Designing a minibinder against a Streptomyces peptidoglycan binding-like domain-containing protein

Target sequence: MKRLLASFAAIATITLSAVATGATPASAAMPVCSSFAGYTDAAGYVTVVPLDAAQSNFCSLQAGNRGESVRALQQTLNGCYYDGVTRLAEDGDFGPATTKALKRAQQMAGVTADGVYGPNTRDAIRWYWSQNWQPRCLRLSAAPQPVR

Starting minibinder: MKKISLEELEKEAEKVYKDDSITKNILEAFKEVSGKDELTLEEFLEAADKVAEEKGFPQLVVLQQLKSTGLLPVFKELVEK

Backbone model:
């Protein structure tokens, strides 16, 4: 009876790349905006800002999104960032025209012009405020004590 | 569909909103575009859309103005009576 000597000098320098399947830092998925809130400032001016279904303004909009939140954004883009040529259809459809208008607003506001609306864009752009048929374009932080 | 008098709406909204001149200016625009002294809720919202279009204002901002002045909530209360 002879034992088989298994000399396995198989140095597989196969570095098993760590299969770590989850090395991507989980960005908390930001919800899509689906509604809007009215803001009223201390001077009585009002505007509308996109919200998600949980009533948070920490939400995003981009190409392919639809609904009242998109209309709220389109209305501000038309009111404060009209390029002198073409107004958006305020139709609640985030299409190529809305993407282009948002990139222009982002560029003018000094943030990344990626055509994706999010909290950084929300805070940087000027919103369309109105009182007694008088419009103003102001960032949310520039309006006096805005409340929901 | 129940119709609400714009005169009654103004009177009731002025009880909850301090600036009567803003309430009056909004409702004058509604009378002008609707051509009516009384409206159903649906006609009131249609008039809001027409005012927004004629004055070049975003429709959602006009809607928010109706909420902040009490005109829309008071209209809804009067309909429910």
């Amino acid at each position: 009876m002879k034992r088989l000597l298994a000399s396995f000098a198989a140095i597989a320098t196969i570095t098993l790349s760590a299969v770590a399947t989850g090395a991507t830092p989980a960005s908390a998925a930001m919800p899509v905006c689906s509604s809007f809130a009215g803001y009223t400032d201390a001077a009585g001016y009002v505007t509308v800002v996109p919200l998600d279904a949980a009533q948070s303004n920490f939400c995003s909009l981009q190409a392919g999104n639809r609904g009242e939140s998109v209309r709220a954004l389109q209305q501000t883009l038309n009111g404060c960032y009209y390029d002198g040529v073409t107004r958006l259809a305020e139709d609640g459809d985030f299409g190529p025209a809305t993407t282009k208008a948002l990139k222009r607003a982002q560029q003018m506001a000094g943030v990344t012009a990626d055509g994706v609306y999010g909290p950084n864009t929300r805070d940087a752009i000027r919103w369309y405020w109105s009182q007694n048929w008088q419009p103003r374009c102001l960032r949310l932080s520039a309006a006096p004590q805005p409340v929901r | 569909m129940k119709k609400i008098s714009l005169e009654e709406l103004e009177k009731e909204a002025e009880k909850v909103y301090k600036d009567d001149s803003i309430t009056k200016n909004i409702l004058e625009a509604f009378k002008e575009v609707s051509g009516k002294d009384e409206l159903t809720l649906e006609e009131f919202l249609e008039a809001a859309d027409k005012v927004a279009e004629e004055k070049g204002f975003p429709q959602l901002v006009v809607l928010q103005q109706l909420k902040s002045t009490g005109l829309l909530p008071v209209f809804k209360e009067l309909v429910e009576k």

Nothing here has been measured, and every structure and every effect on binding is a computed prediction.

The first step tries P58Q on the starting design, and its predicted effect is to weaken binding. The swap replaces a rigid proline in a binder loop with a more flexible, polar glutamine. Neither version settles into a reliable position on the target, so contacts cannot explain the loss. The starting design remains the incumbent.

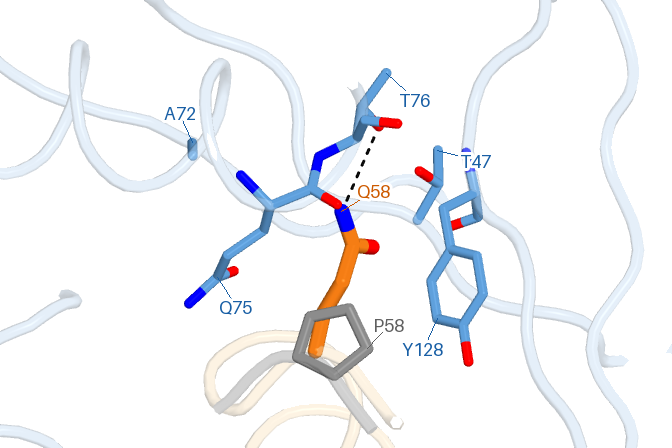
P58Q near target Thr47, Ala72, Gln75, Thr76 and Tyr128, with the old side chain in gray, the new one in orange and target residues in blue. Dashes in these pictures mark polar contacts in a single prediction; only those that persist from model to model count as bonds in the text.

The K55F variant is predicted to bind less strongly than the incumbent. In the binder's third helix, a charged lysine gives way to an aromatic ring. Placement on the target is uncertain both before and after, leaving no contact to account for the result, and Lys55 stays.

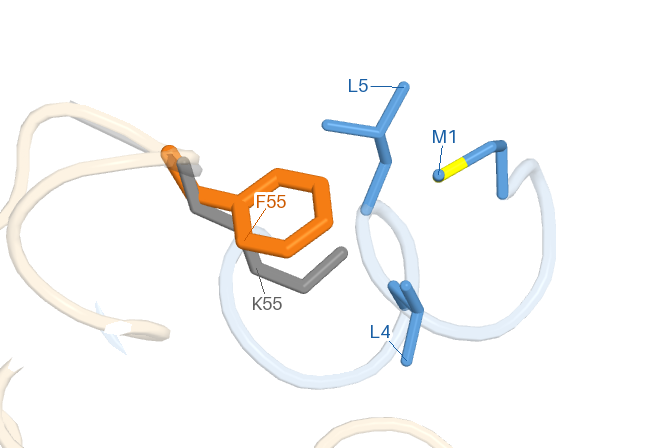
K55F near target Met1, Leu4 and Leu5, with the old binder laid onto the new pose.

Assessed next is V62F, which is predicted to bind more strongly than the incumbent. With valine at this position in the fourth helix, the binder has no dependable pose. With phenylalanine it has one, and the new ring rests against target Trp133. The larger aromatic side chain plausibly reaches a broad nonpolar face that valine is too short to cover. This variant becomes the incumbent.

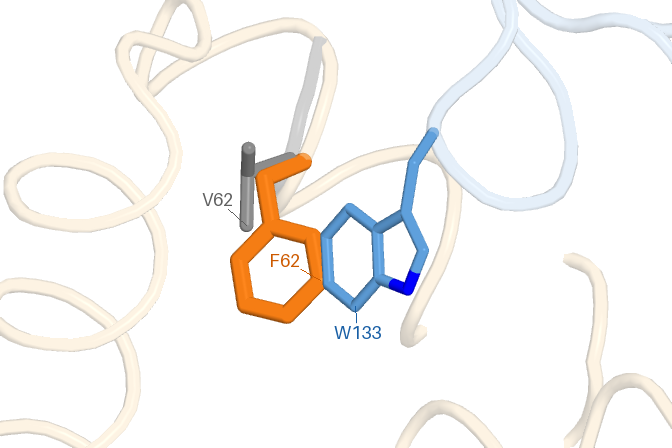
V62F beside target Trp133.

What P58I is expected to do to binding is weaken it. In the incumbent, binder Pro58 lies against target Gln75 and Tyr128, whereas with isoleucine the pose becomes uncertain. A polar and a nonpolar replacement have now both lost ground, which suggests that proline's ring shape, or its restraint on the loop, matters more than greasiness. Pro58 is kept.

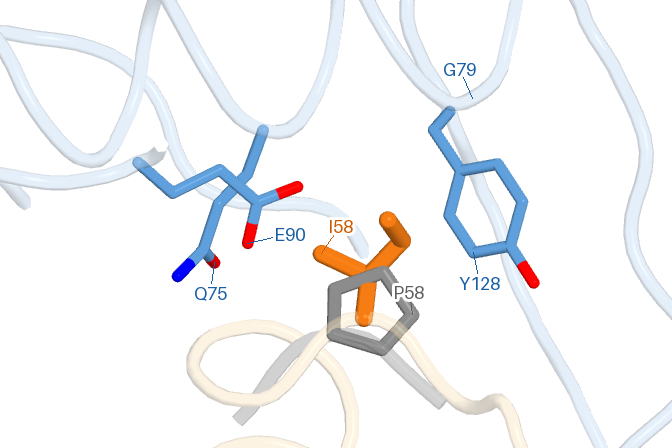
P58I with target Gln75, Gly79, Glu90 and Tyr128.

The variant carrying N25D and Q65F is expected to bind much less strongly. Binder Asn25, in the second helix, hydrogen-bonds to target Asn132, and binder Gln65, in the fourth, brushes target Val46, Ser130, Gln131 and Asn132. The variant has no reliable placement. Aspartate cannot donate a hydrogen bond as asparagine can, and phenylalanine brings bulk to a largely polar patch. Either could be responsible, and both swaps are dropped.

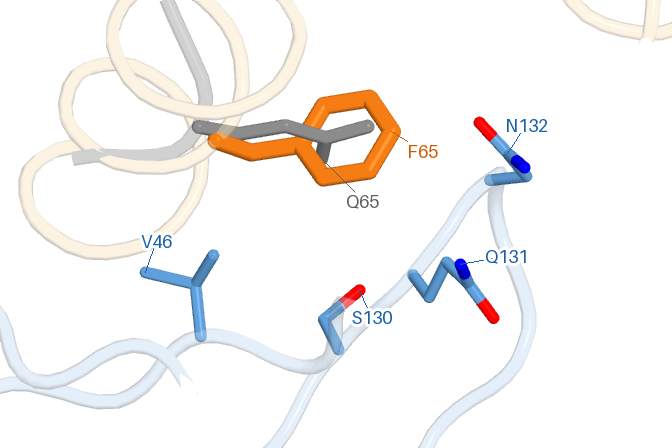
Q65F with target Val46, Ser130, Gln131 and Asn132.

For Y17W, the assessment predicts weaker binding than the incumbent's. Tyr17, in a binder loop, only grazes target Gly44 and Gln131, yet with tryptophan there the pose is no longer trustworthy. Such light contacts do not explain the loss well. Tyr17 stays.

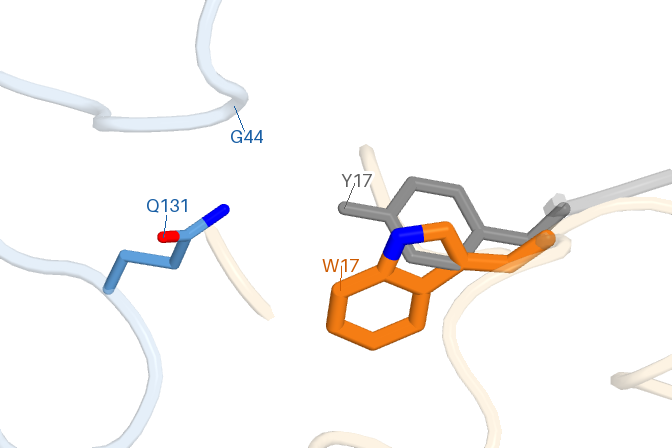
Y17W near target Gly44 and Gln131.

What K55N and L60E do together, by prediction, is weaken binding sharply. Binder Lys55 leans on target Trp133. Binder Leu60, in the fourth helix, nestles among target Phe36, Val48, Arg71, Ala72 and Gln75, and its backbone hydrogen-bonds to that glutamine. The variant cannot be placed with confidence. Burying a carboxylate in this partly nonpolar hollow is likely costly, but asparagine also lacks lysine's long reach toward the tryptophan, so the blame cannot be divided. Neither swap is kept.

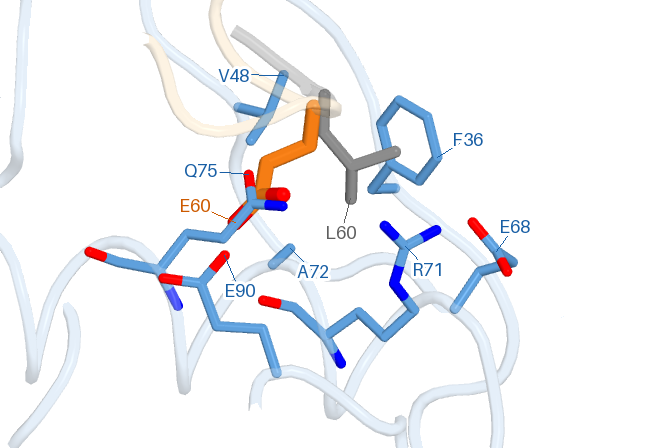
L60E among target Phe36, Val48, Glu68, Arg71, Ala72, Gln75 and Glu90, with the variant laid onto the earlier design's pose.

The N25L and L60M variant is predicted to bind less strongly. Leucine at binder position 25 has no side-chain group to hydrogen-bond with target Asn132. Methionine at 60 stays nonpolar but is unbranched and floppier, and may fill the hollow by target Phe36 and Val48 less snugly. The pose again turns uncertain, and the two effects cannot be separated. The incumbent keeps Asn25 and Leu60.

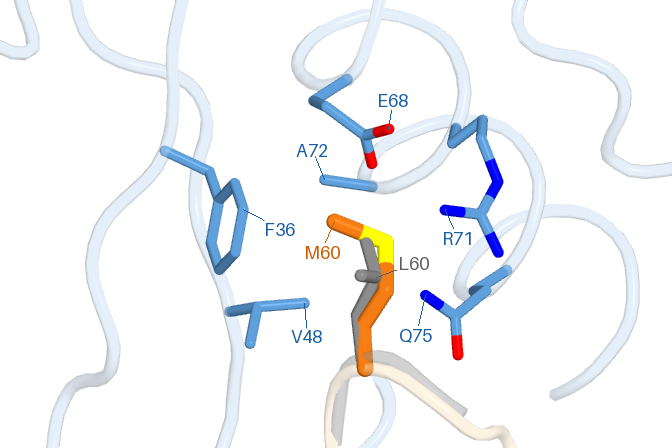
L60M among target Phe36, Val48, Glu68, Arg71, Ala72 and Gln75.

Binding is next assessed for F57E with S68H, and the variant is predicted to bind far more strongly than the incumbent. In the binder's loop, Phe57 sits against target Ser130 and Trp133. Glutamate keeps the tryptophan contact and adds a hydrogen bond to the serine, whose hydroxyl suits a carboxylate partner. In the fourth helix, binder Ser68 hardly reaches target Thr40 and Val46, while the larger histidine lies against both.

Nearby, binder Gln64 gains contact with target Val48, and binder Gln65 settles against target Val46 as binder Val61 leaves it. The gain may come from either swap or from this rearrangement, and both swaps pass into the new incumbent.

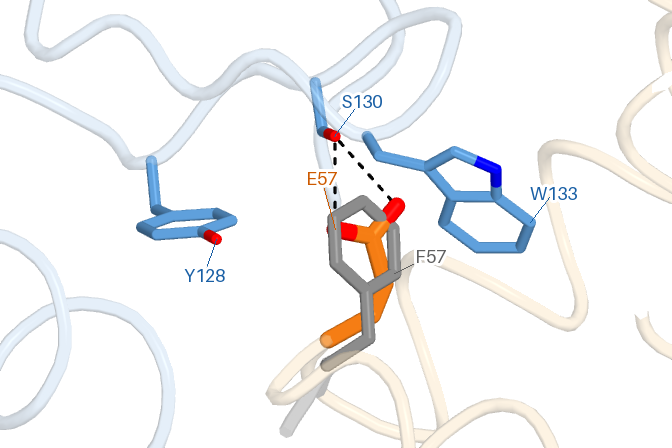
F57E with target Tyr128, Ser130 and Trp133.

What A29G is predicted to do to binding is leave it about as is. Ala29, in the binder's second helix, touches target Trp133, and glycine makes no lasting contact. The methyl group appears dispensable, perhaps because other binder residues already cover the tryptophan. With no gain, Ala29 stays.

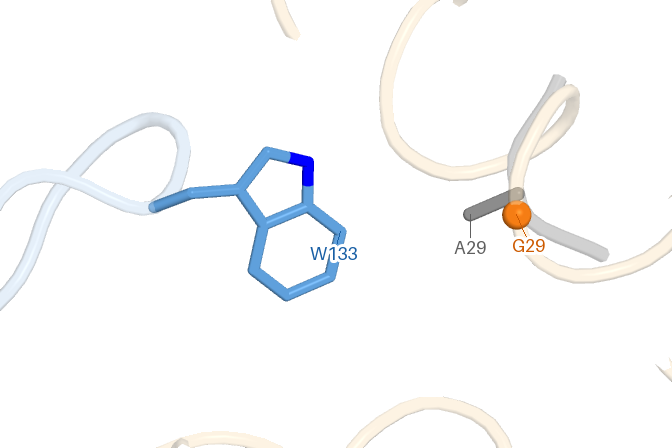
A29G beside target Trp133.

The I22V variant is expected to bind about as strongly as the incumbent. Both side chains, in the binder's second helix, rest against target Gln131 and Asn132, so isoleucine's extra carbon seems to add little. The incumbent is unchanged.

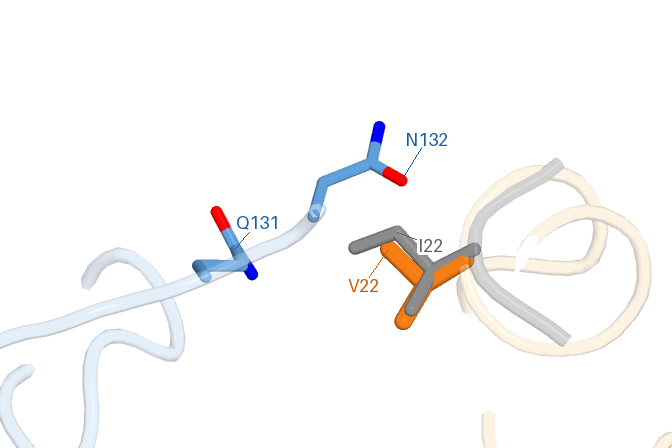
I22V with target Gln131 and Asn132.

When E57N and Q64G are assessed together, the prediction is much weaker binding. Asparagine at binder position 57 still hydrogen-bonds to target Ser130 but loses Trp133. In the fourth helix, binder Gln64 spans target Phe36, Gly38, Val46 and Val48, while glycine only skims Val46. Both swaps give up contact surface, and glycine may also loosen the helix. Their shares are unknown, and both are discarded.

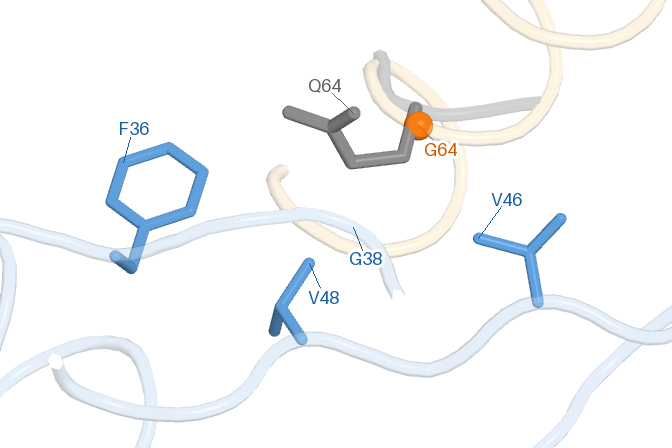
Q64G with target Phe36, Gly38, Val46 and Val48.

The modelled effect of Q64E is to strengthen binding. Glutamate is about as long as glutamine and still lies across target Phe36, Gly38 and Val48, though it lets go of Val46. Next door, binder Gln65 gains a hydrogen bond to target Ser130. The benefit may therefore come from a small shift in how the helix sits, as the new charge has no evident partner. This variant becomes the incumbent.

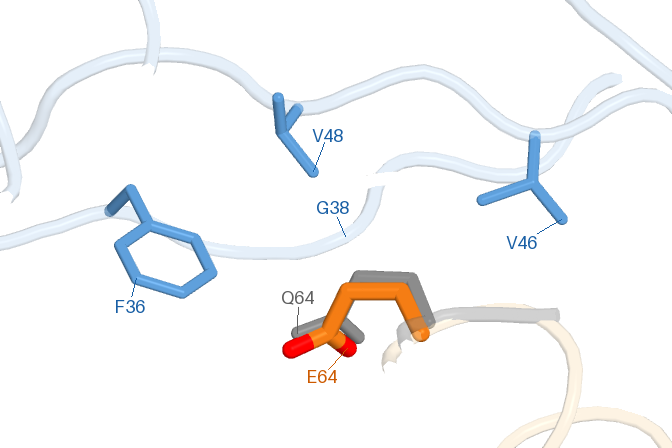
Q64E with target Phe36, Gly38, Val46 and Val48.

The E64D variant is predicted to bind much less strongly. Aspartate keeps the charge but is one methylene shorter. The binder's close fit against target Phe36, Gly38 and Val48 gives way to glancing contacts with Gly38, Tyr39, Val46, Thr47 and Val48. This single swap suggests that reach is essential here and that negative charge alone is not enough. Glu64 stays.

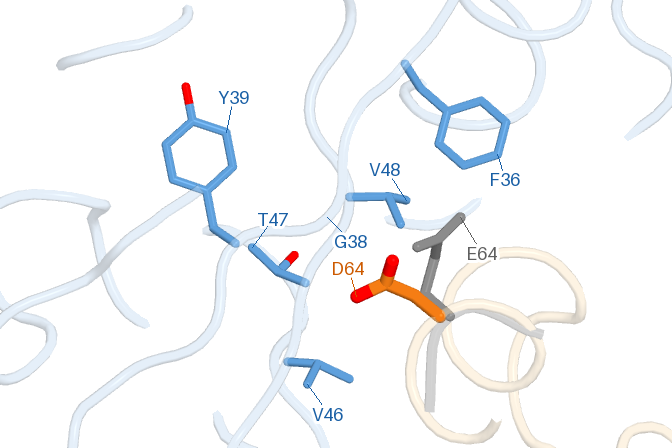
E64D with target Phe36, Gly38, Tyr39, Val46, Thr47 and Val48.

Assessed for binding, the Q65E variant is expected to roughly match the incumbent. Binder Gln65 rests on target Val46 and hydrogen-bonds to both the backbone and side chain of Ser130. Glutamate instead lies against target Gln131 and hydrogen-bonds to the backbone of Asn132. One set of polar contacts seems to compensate for the other, and Gln65 is retained.

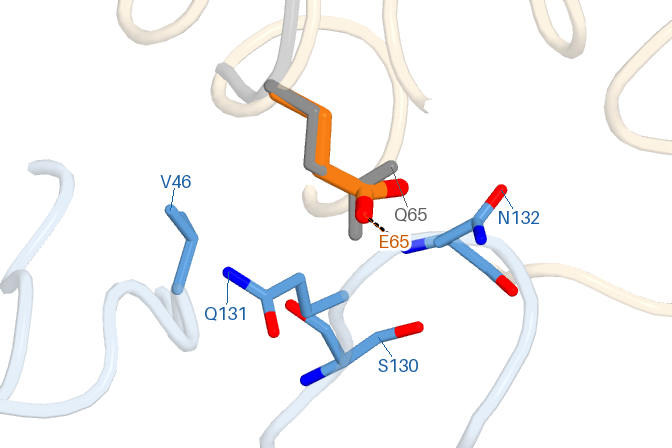
Q65E with target Val46, Ser130, Gln131 and Asn132.

What H68L does to predicted binding is leave it essentially unchanged. Binder His68 covers target Thr40 and Val46, and leucine keeps only Thr40. Neither the imidazole ring nor its contact with the valine appears critical. His68 stays.

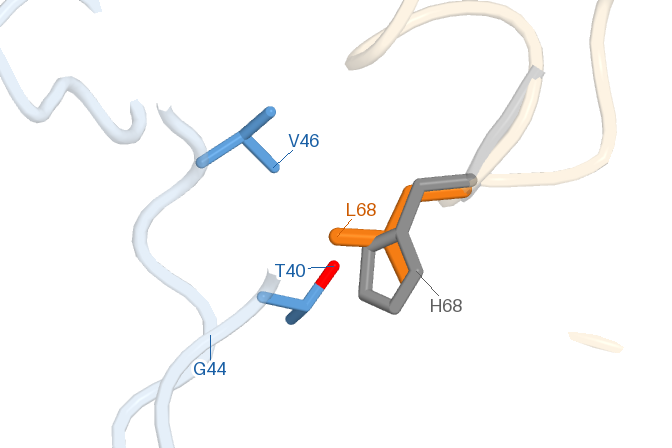
H68L with target Thr40, Gly44 and Val46.

The V51W and Q65L variant is expected to bind far less strongly. Val51, in the binder's third helix, already meets target Trp133, so a tryptophan there may crowd the site. Leucine at 65 cannot make glutamine's side-chain hydrogen bonds to target Ser130. The variant has no dependable pose, and neither swap can be singled out. Both are dropped.

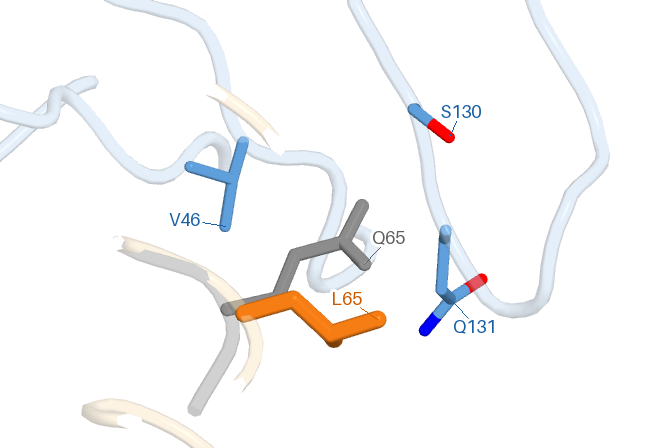
Q65L with target Val46, Ser130 and Gln131.

The best design overall carries F57E, V62F, Q64E and S68H. It is predicted to bind far more strongly than the starting design, and its interface is modelled with confidence.

Final minibinder: MKKISLEELEKEAEKVYKDDSITKNILEAFKEVSGKDELTLEEFLEAADKVAEEKGEPQLVFLEQLKHTGLLPVFKELVEK

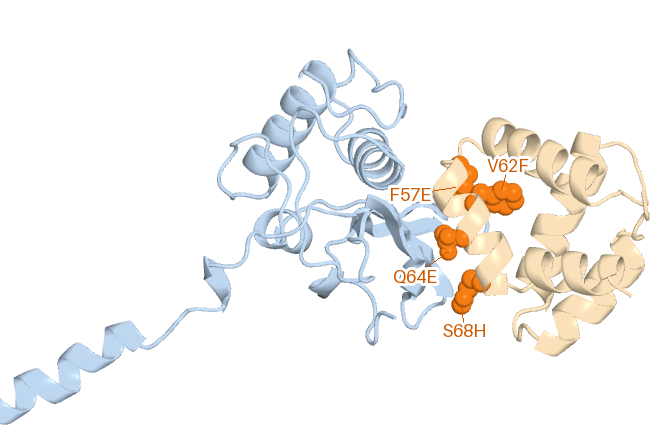
The final complex, with the target in pale blue, the binder in pale orange and the side chains that differ from the start as orange spheres.

For this target, the predictions favor covering Trp133 with an aromatic side chain at binder position 62, supported by Ile26, Val51 and the long chain of Lys55. They also favor binder Leu60 in the hollow formed by target Phe36, Val48, Arg71, Ala72 and Gln75, with binder Val61 against target Val48 and binder Pro58 against target Gln75 and Tyr128. Binder position 64 needs enough length to lie across target Phe36, Gly38 and Val48, and glutamate does best among the residues tried.

Around these contacts, the favored design uses polar side chains. Binder Glu57 hydrogen-bonds to target Tyr128 and Ser130, binder Gln65 to target Ser130, binder Asn25 to target Asn132, and binder Gln59 to target Arg71. There is some latitude in the binder, which tolerates valine at 22, glycine at 29, glutamate at 65 and leucine at 68.

The predictions argue against shortening binder residue 64, replacing Pro58 or enlarging Tyr17 to tryptophan. With less certainty, because these swaps come only in pairs, they also discourage replacing Asn25 or Leu60, shortening residue 55 or 57, adding bulk at 51 and putting a nonpolar side chain at 65.